User: The target is an XRE-family HTH domain transcriptional regulator from Micrococcaceae: MINETAQRVAKAIKKREGATVYGVAKETGIPRTTLIRKLAGGTDFTVYELARIAIALDVDPNSLLPKEFKTEHRSAA

The starting antibody Fv, numbered sequentially along each chain, is: VH: EVKLVESGGGLVQPGGSLRLACATSGFTMSDFALSWVRQPPGKALEWLGFIRDEDKGYTTEYSASVKGRFTISRDNSQSSLYLQMNTLRAEDSATYYCAREHSALGRIFDYWGQGTLVTVSA VL: DIVMTQSPSSLAVSAGEKVTMNCKSSQSVLDKREESPALAWYQQKPGQSPKLLIYWGDLRLSGVPDRFTGSGSGTDFALTISSVQAEDLAVYYCKQHYRLSTFGGGTKLEIK

Predicted starting complex, target first:
């Protein structure tokens, strides 16, 4: 089963020059083995893990969420 | 569901050419590097080369055994990977697999196709 | 080029026995930046495509039975099956991805 969030995190790591799974684990405080297993699609990331990863990679946290979280909401004009 | 399906195998004479295709589904192809691997009947797996993802500019690398004779390309709009094989030799006879590389854990092949058989004989 | 040498080339055991097969690389495959070996193990059952079992030396893919254990470091790696089952009949390949990719020659496991 493909984990869309895991793919987005993986892409963000690959895109950031110099980033490694080891470095992301160290910066986020997520245990390295936990990060690796989630990247391999074993279990989902928590919302707080995604927030920490986004900060570590200097990316918009919304870019790590599945498309279902990106539904536009009506603006109060 | 991630799926890879090879096609285009068959019988070809030495010196001939053949183009294999790998149809992909269930993932955004441009996010992944993809590899070709072959296996002669009764023999070991041999990695042939890969084509990188969009973020790495779709560049290619090849094993020494096929460099200069084989060309890997992709058409993301058709969700397809290709292997152009030229100047075929008897030792190129094998089952050819396409495989998907994990995008962050290195060149580990998490999904494989079923393979397509190429036979090069006079 | 990094040469991967597997031993033995074949073996036969009875169901329930423990087996260990070895994989040696011609140079270190340690990815120092990830502090992990760039090494995976694949299983290929008769008539089937290969499937990934172990990555980064000792990490088991989700869904792989825990009787499969990867070990080793640097240049010397092993795959151990703690209690062989009939369905484990296959050829097992190690593969490095430290520089391009290279498969080993395979170890064929037969069940007596």
């Amino acid at each position: 089963m493909i984990n869309e969030t895991a793919q987005r995190v993986a892409k963000a790591i690959k895109k950031r020059e110099g980033a490694t799974v080891y470095g992301v684990a160290k910066e986020t405080g997520i245990p390295r083995t936990t990060l690796i297993r989630k990247l391999a699609g074993g279990t989902d990331f928590t919302v707080y893990e995604l927030a920490r990863i986004a900060i570590a990679l200097d990316v918009d946290p919304n870019s790590l969420l599945p498309k279902e979280f990106k539904t536009e909401h009506r603006s109060a004009a | 569901e991630v799926k890879l399906v090879e096609s285009g195998g068959g019988l070809v004479q030495p010196g001939g050419s053949l183009r294999l295709a790998c149809a992909t589904s269930g993932f955004t192809m441009s996010d992944f590097a993809l590899s070709w691997v072959r296996q002669p009947p009764g023999k070991a797996l041999e990695w042939l080369g890969f084509i990188r993802d969009e973020d790495k500019g779709y560049t290619t690398e090849y094993s020494a055994s096929v460099k200069g004779r084989f060309t890997i390309s992709r058409d993301n709009s058709q969700s397809s990977l290709y292997l152009q094989m030229n100047t075929l030799r008897a030792e190129d006879s094998a089952t050819y697999y396409c495989a998907r590389e994990h995008s962050a854990l290195g060149r580990i092949f998490d999904y494989w196709g079923q393979g397509t058989l190429v036979t090069v004989s006079a | 080029d990094i040469v991967m040498t597997q031993s033995p080339s074949s073996l036969a055991v009875s169901a329930g026995e423990k087996v260990t097969m070895n994989c040696k690389s011609s140079q270190s495959v340690l990815d120092k930046r990830e502090e992990s070996p760039a090494l995976a193990w694949y299983q290929q059952k008769p008539g089937q495509s290969p499937k990934l079992l172990i990555y980064w030396g000792d990490l088991r893919l989700s869904g792989v039975p825990d009787r499969f254990t990867g070990s080793g470091s640097g240049t010397d790696f092993a795959l151990t099956i703690s209690s062989v089952q009939a369905e484990d009949l296959a050829v097992y390949y190690c593969k490095q991805h430290y520089r391009l990719s290279t498969f080993g020659g395979g170890t064929k496991l037969e069940i007596k």

Reply: All structures and binding outcomes here are predictions, with no measured affinities behind them.

User: Heavy G26 grazes target I2, and heavy A104 rests on target A10. Would heavy G26F with A104Y be preferred over the start?

Reply: No, the start is predicted to bind better and remains the baseline. The variant cannot be placed reliably. Either aromatic ring may be too bulky.

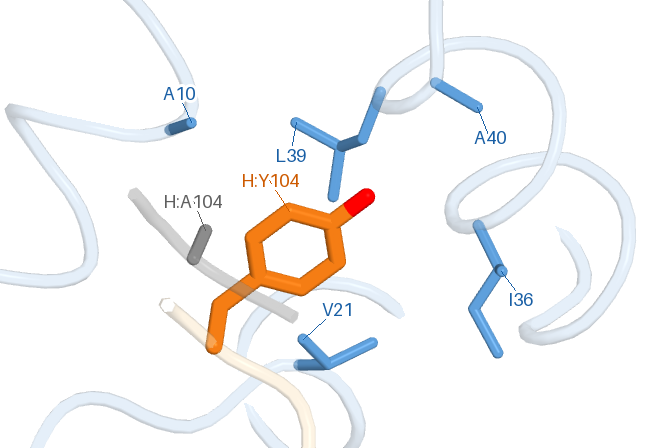
Heavy A104Y near target A10, V21 and L39, with the old side chain gray, the new orange and target residues blue. Throughout, dashed lines are the polar contacts of just the one model drawn; the text goes by what most predictions agree on, which may be fewer bonds.

User: Heavy S103 brushes target Q7, A10, K11 and K14. Does heavy S103V with A104V favor or disfavor binding?

Reply: It strongly favors predicted binding and becomes the baseline. V103 lies against target A10, K11 and K14, and its backbone hydrogen-bonds to K14. V104 reaches target A10, I13, K14, V21 and L39, while heavy L105 gains target I36. The compact valines probably fill a hydrophobic hollow, though their contributions cannot be separated.

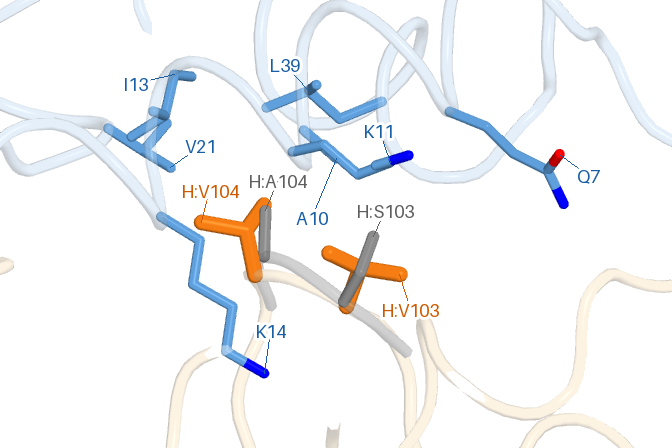
Heavy S103V and A104V with target A10, K11, I13, K14, V21 and L39.

User: Heavy F32 skims target Q7, and heavy K56 leans on target K14. Would heavy F32Y with K56R leave binding unaffected?

Reply: Yes, essentially, in the prediction, so the baseline stays. R56 adds a hydrogen bond to target K14's backbone, but heavy V103 loses target K11, perhaps offsetting it.

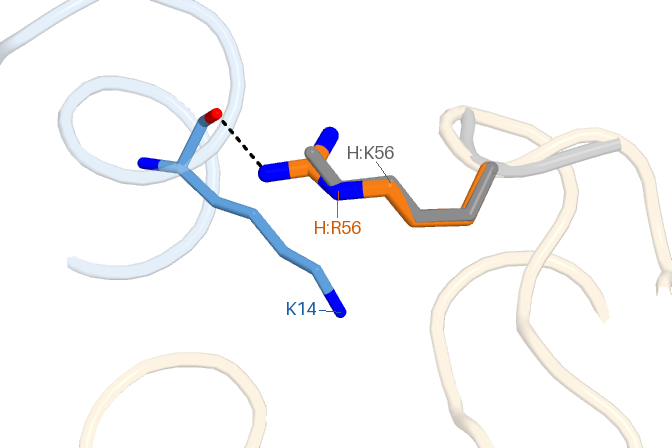
Heavy K56R beside target K14.

User: Light E35 hydrogen-bonds to target Y22 and, through its backbone, target R32. Light A38 has no lasting contact. Is light E35Q with A38Y preferable?

Reply: Yes, it is predicted to bind better and becomes the baseline. Q35 still touches target Y22 and bonds to R32, but the Y22 hydrogen bond goes. Y38 stays off the target. The contacts don't explain the gain; removing a charge or supporting the loop might.

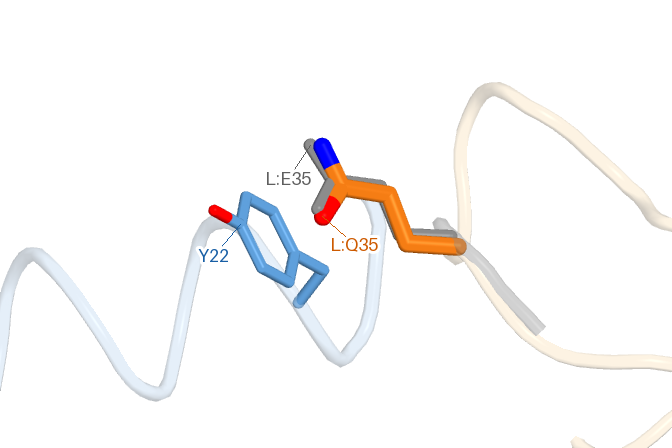
Light E35Q beside target Y22.

User: Light D31 sits off the target. How does light D31N with heavy F32Y, by target Q7, affect binding?

Reply: Predicted binding holds level, and neither swap is kept. Y32 settles against target Q7, and heavy D31 gains a hydrogen bond to it, suggesting that contact there matters little.

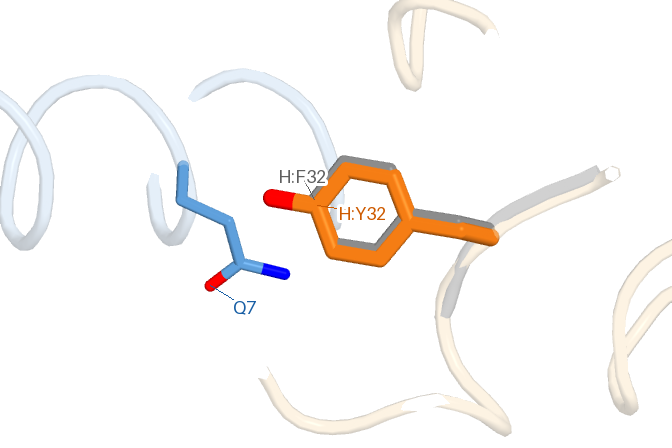
Heavy F32Y beside target Q7.

User: Light R33 hydrogen-bonds to the backbone of target G18 and A19 and touches T20. Heavy Y58 has no regular contact. Would light R33G with heavy Y58S leave binding unchanged?

Reply: Yes, the prediction is about the same, and the baseline stands. G33 only grazes target T20 and Y22, and heavy D55 loses target K15. The arginine's bonds seem dispensable here, unless Y58S compensates.

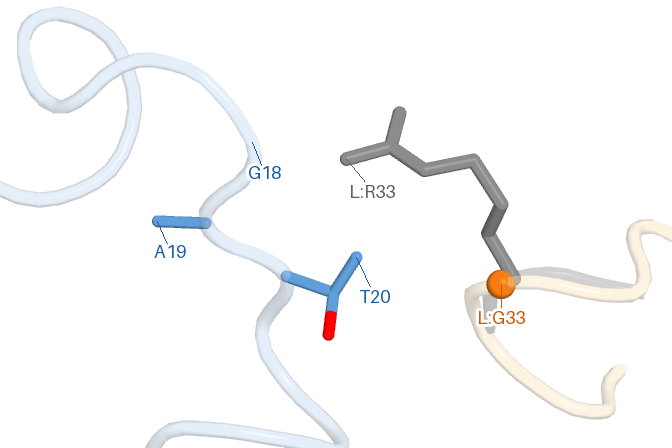
Light R33G near target G18, A19 and T20.

User: Light V29 also lies off the interface. Would light V29L with R33G beat the baseline?

Reply: No, predicted binding is far worse, with no dependable placement. Since R33G is tolerated in the previous design, suspicion falls on the larger leucine, which may distort CDR-L1.

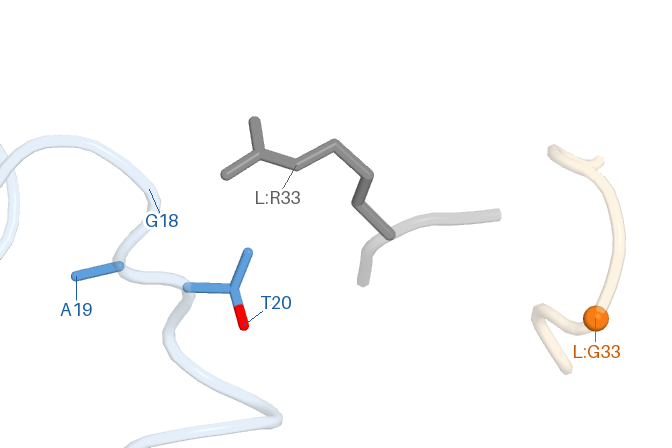
Light R33G laid onto the earlier design's pose, near target G18, A19 and T20.

User: Light S36 hydrogen-bonds to target R32. Does light S36T with heavy F32Y help or hurt?

Reply: It hurts predicted binding. T36 loses that bond and hardly reaches target R32. F32Y appears neutral elsewhere, so threonine's extra methyl is the likelier cause, perhaps by misdirecting the hydroxyl.

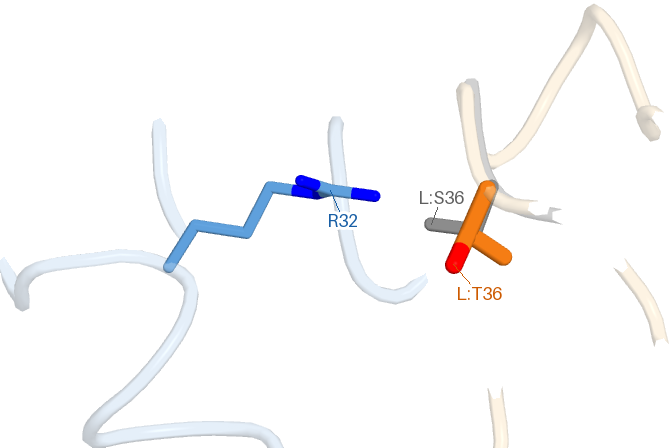
Light S36T beside target R32.

User: On the current baseline, would heavy F32Y with K56R, by target Q7 and K14, leave binding as it is?

Reply: Yes, it is again predicted to be about equal, and is not adopted. Y32 hydrogen-bonds to target Q7, R56 bonds to target K14's backbone, and heavy D55 forms a salt bridge with target K15. Such bonds may gain little when they replace bonds to water.

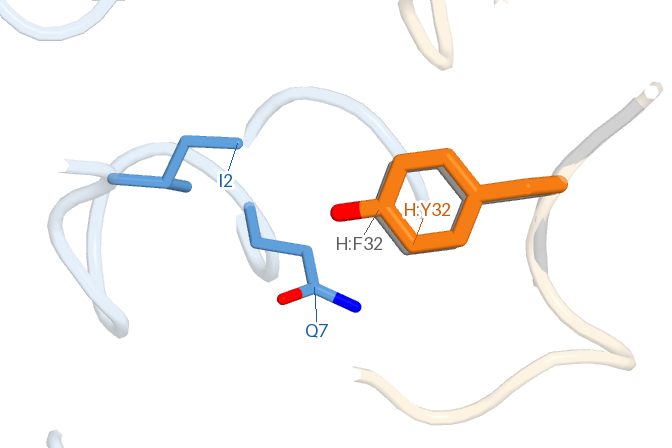
Heavy F32Y near target I2 and Q7.

User: Light E34 touches target T20 and V21 and hydrogen-bonds to the backbone of V21 and Y22. Is light E34Y with heavy F32H preferable?

Reply: No, the baseline is predicted to bind far better, and the variant finds no convincing pose. The carboxylate probably caps exposed backbone NH groups at the start of a target helix, which tyrosine would do poorly. F32H may also contribute.

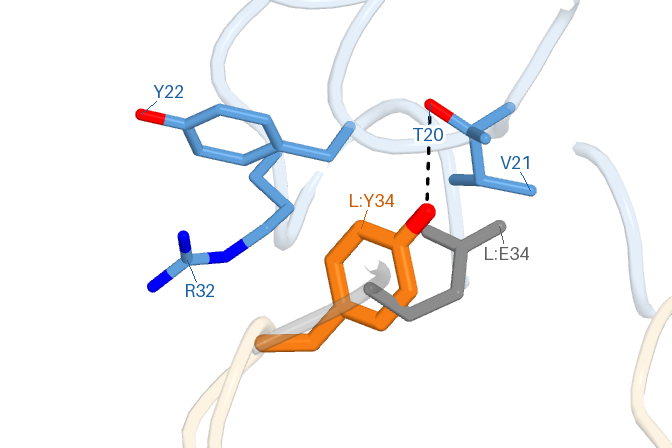
Light E34Y near target T20, V21, Y22 and R32.

User: Light S101 makes no consistent contact. What does light S101N do alongside R33G, by the target's G18 loop?

Reply: The pair disfavors modelled binding. G33 again gives up the arginine's bonds, and light Q35 loses its bond to target R32. N101 stays off the target, so any effect it has is presumably indirect.

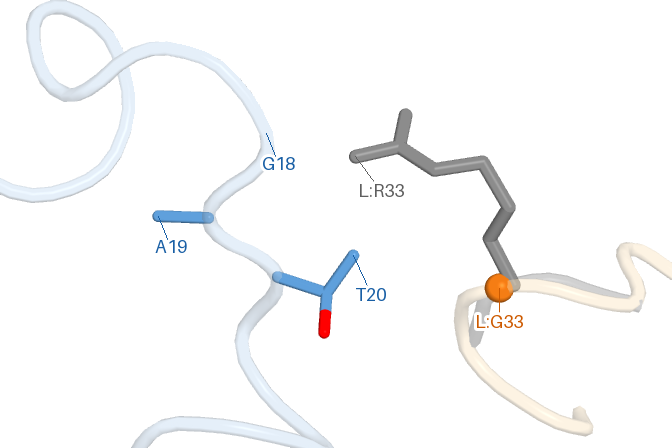
Light R33G near target G18, A19 and T20.

User: Heavy L105 covers target I36, L39 and A40. Would heavy L105M with light R33S make no difference?

Reply: No, predicted binding drops sharply. M105 loses target A40, heavy V104 loses target L39, and S33 lacks the arginine's bonds, although light W56 gains target V21. Branched leucine may fit this patch better than flexible methionine, but neither swap is isolated.

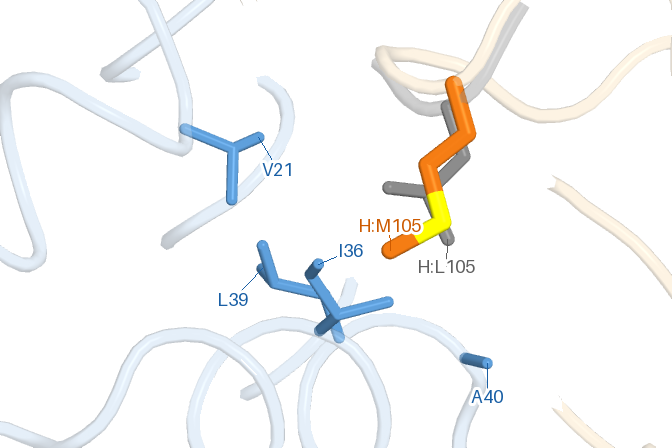
Heavy L105M among target V21, I36, L39 and A40.

User: Heavy V103 meets target A10, K11 and K14, and light Y55 meets target I36 and A40. Would heavy V103Y with light Y55W be preferred?

Reply: No, it is predicted to bind far worse. Both rings keep those neighbors, but the backbone bond to target K14 disappears. Heavy H102 and V104 stop nestling against target L39, and heavy K56 leaves target K14. The added bulk may prop the interface open.

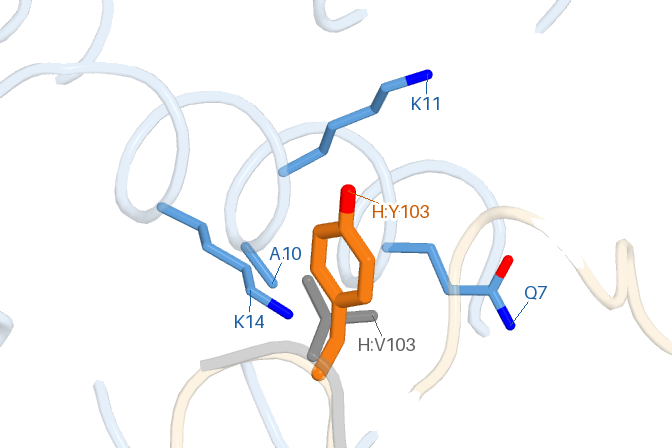
Heavy V103Y near target Q7, A10, K11 and K14.

User: Heavy D31 forms a salt bridge with target K11. Does heavy D31Q with light Y55F favor or disfavor binding?

Reply: Neither, in the prediction, so the baseline remains. Q31 touches target K11 without the bridge, F55 retains target I36 and A40, and light Q35 loses its bond to target R32. Neither the salt bridge nor the hydroxyl seems essential.

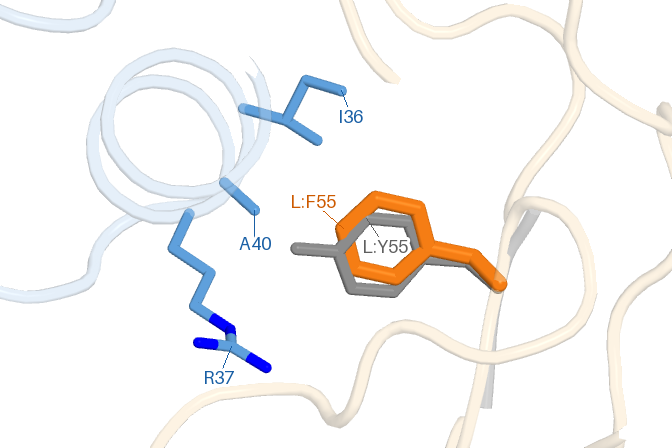
Light Y55F near target I36, R37 and A40.

User: Light L59 rests on target I36. Would light L59N with heavy F32D, by target Q7, leave binding unaffected?

Reply: Yes, computed binding is similar, and the swaps are set aside. Both new residues only skim the target. Heavy L105 loses target I36 and heavy V103 its bond to target K14, among other shifts, so the contacts don't explain the tie well.

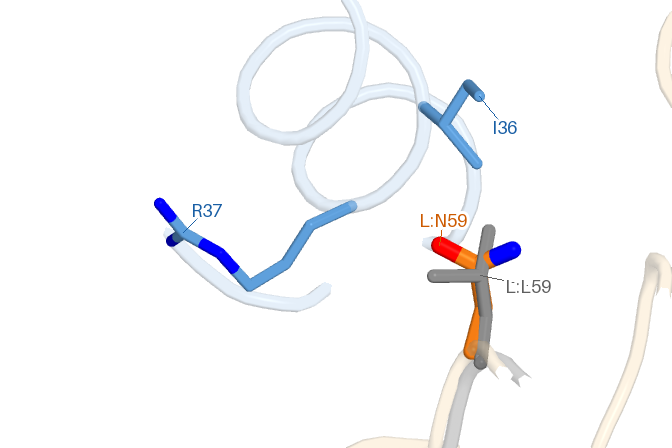
Light L59N near target I36 and R37.

User: Heavy V104 sits among target A10, I13, V21 and L39. Is heavy V104L with light S36W, at the bond to target R32, preferable?

Reply: No, predicted binding is much weaker. L104 adds target K14, while W36 lies against target R32 and I36 without serine's hydrogen bond. Heavy H102 also loses its close fit to target L39. Either larger residue could be crowding its site.

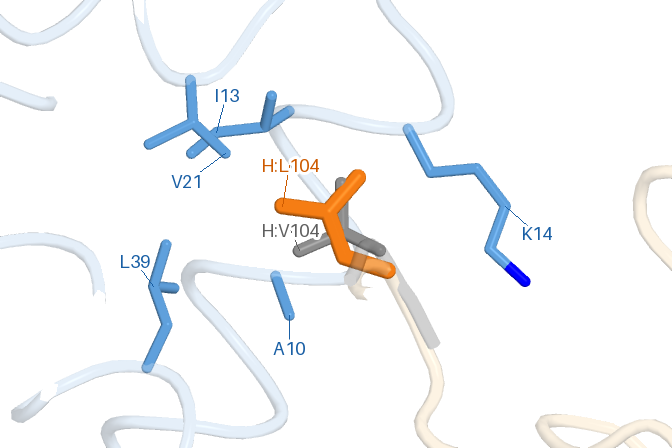
Heavy V104L among target A10, I13, K14, V21 and L39.

User: Heavy H102 touches target L39 and hydrogen-bonds to its backbone. Light Y98 has no persistent contact. Does heavy H102F with light Y98L help or hurt?

Reply: It lowers predicted binding. F102 shifts to target A40, and heavy V103 and V104 lose contacts. Phenylalanine cannot donate histidine's hydrogen bond, which may anchor CDR-H3, though Y98L could share responsibility.

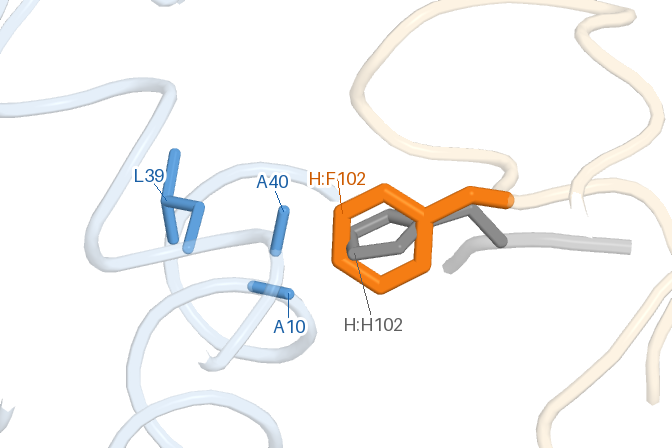
Heavy H102F near target A10, L39 and A40.

User: Would heavy H102D, with the same light Y98L, leave binding at baseline?

Reply: No, predicted binding falls steeply. D102 scarcely reaches target L39, and heavy V103 loses target K11. With Y98L shared, aspartate looks worse than phenylalanine, plausibly because it lacks a ring and brings negative charge near a backbone carbonyl.

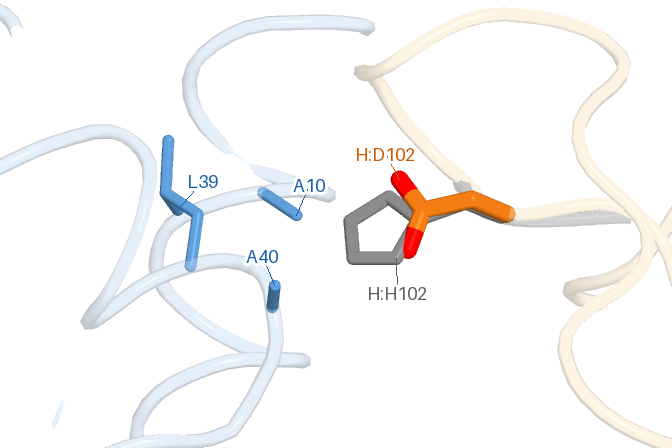
Heavy H102D near target A10, L39 and A40.

User: Which design is best overall, and what does this target want?

Reply: The best carries heavy S103V and A104V with light E35Q and A38Y. It is predicted to bind far better than the start, with moderate confidence in its interface: VH: EVKLVESGGGLVQPGGSLRLACATSGFTMSDFALSWVRQPPGKALEWLGFIRDEDKGYTTEYSASVKGRFTISRDNSQSSLYLQMNTLRAEDSATYYCAREHVVLGRIFDYWGQGTLVTVSA VL: DIVMTQSPSSLAVSAGEKVTMNCKSSQSVLDKREQSPYLAWYQQKPGQSPKLLIYWGDLRLSGVPDRFTGSGSGTDFALTISSVQAEDLAVYYCKQHYRLSTFGGGTKLEIK

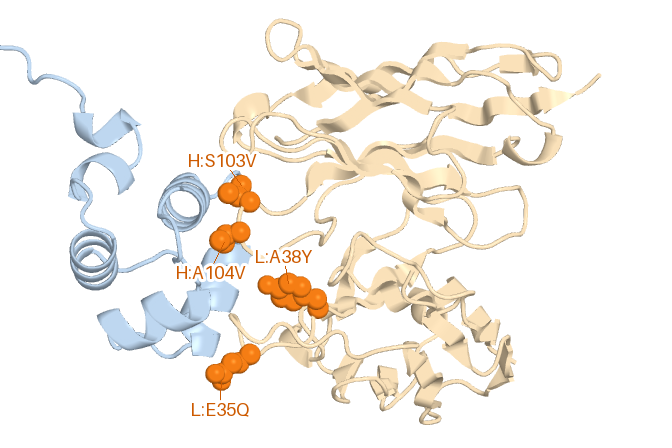
The final complex, target pale blue and binder pale orange, with side chains changed from the start as orange spheres.

The predictions favor modestly sized, branched hydrophobic residues at heavy 103 to 105, against target A10, I13, V21, I36, L39 and A40. They also favor precise polar partners: heavy H102 for target L39's backbone, light E34 for the backbone of target V21 and Y22, and light S36 for target R32. Light Q35 and Y38 are favored as a pair, and light 55 accepts tyrosine or phenylalanine.

Extra hydrogen bonds around target Q7, K14 and K15 bring no predicted gain. Avoid enlarging the central valines, replacing the polar anchors or assuming that residues off the interface are free to change. Because every swap comes paired, these single-position preferences remain inferences.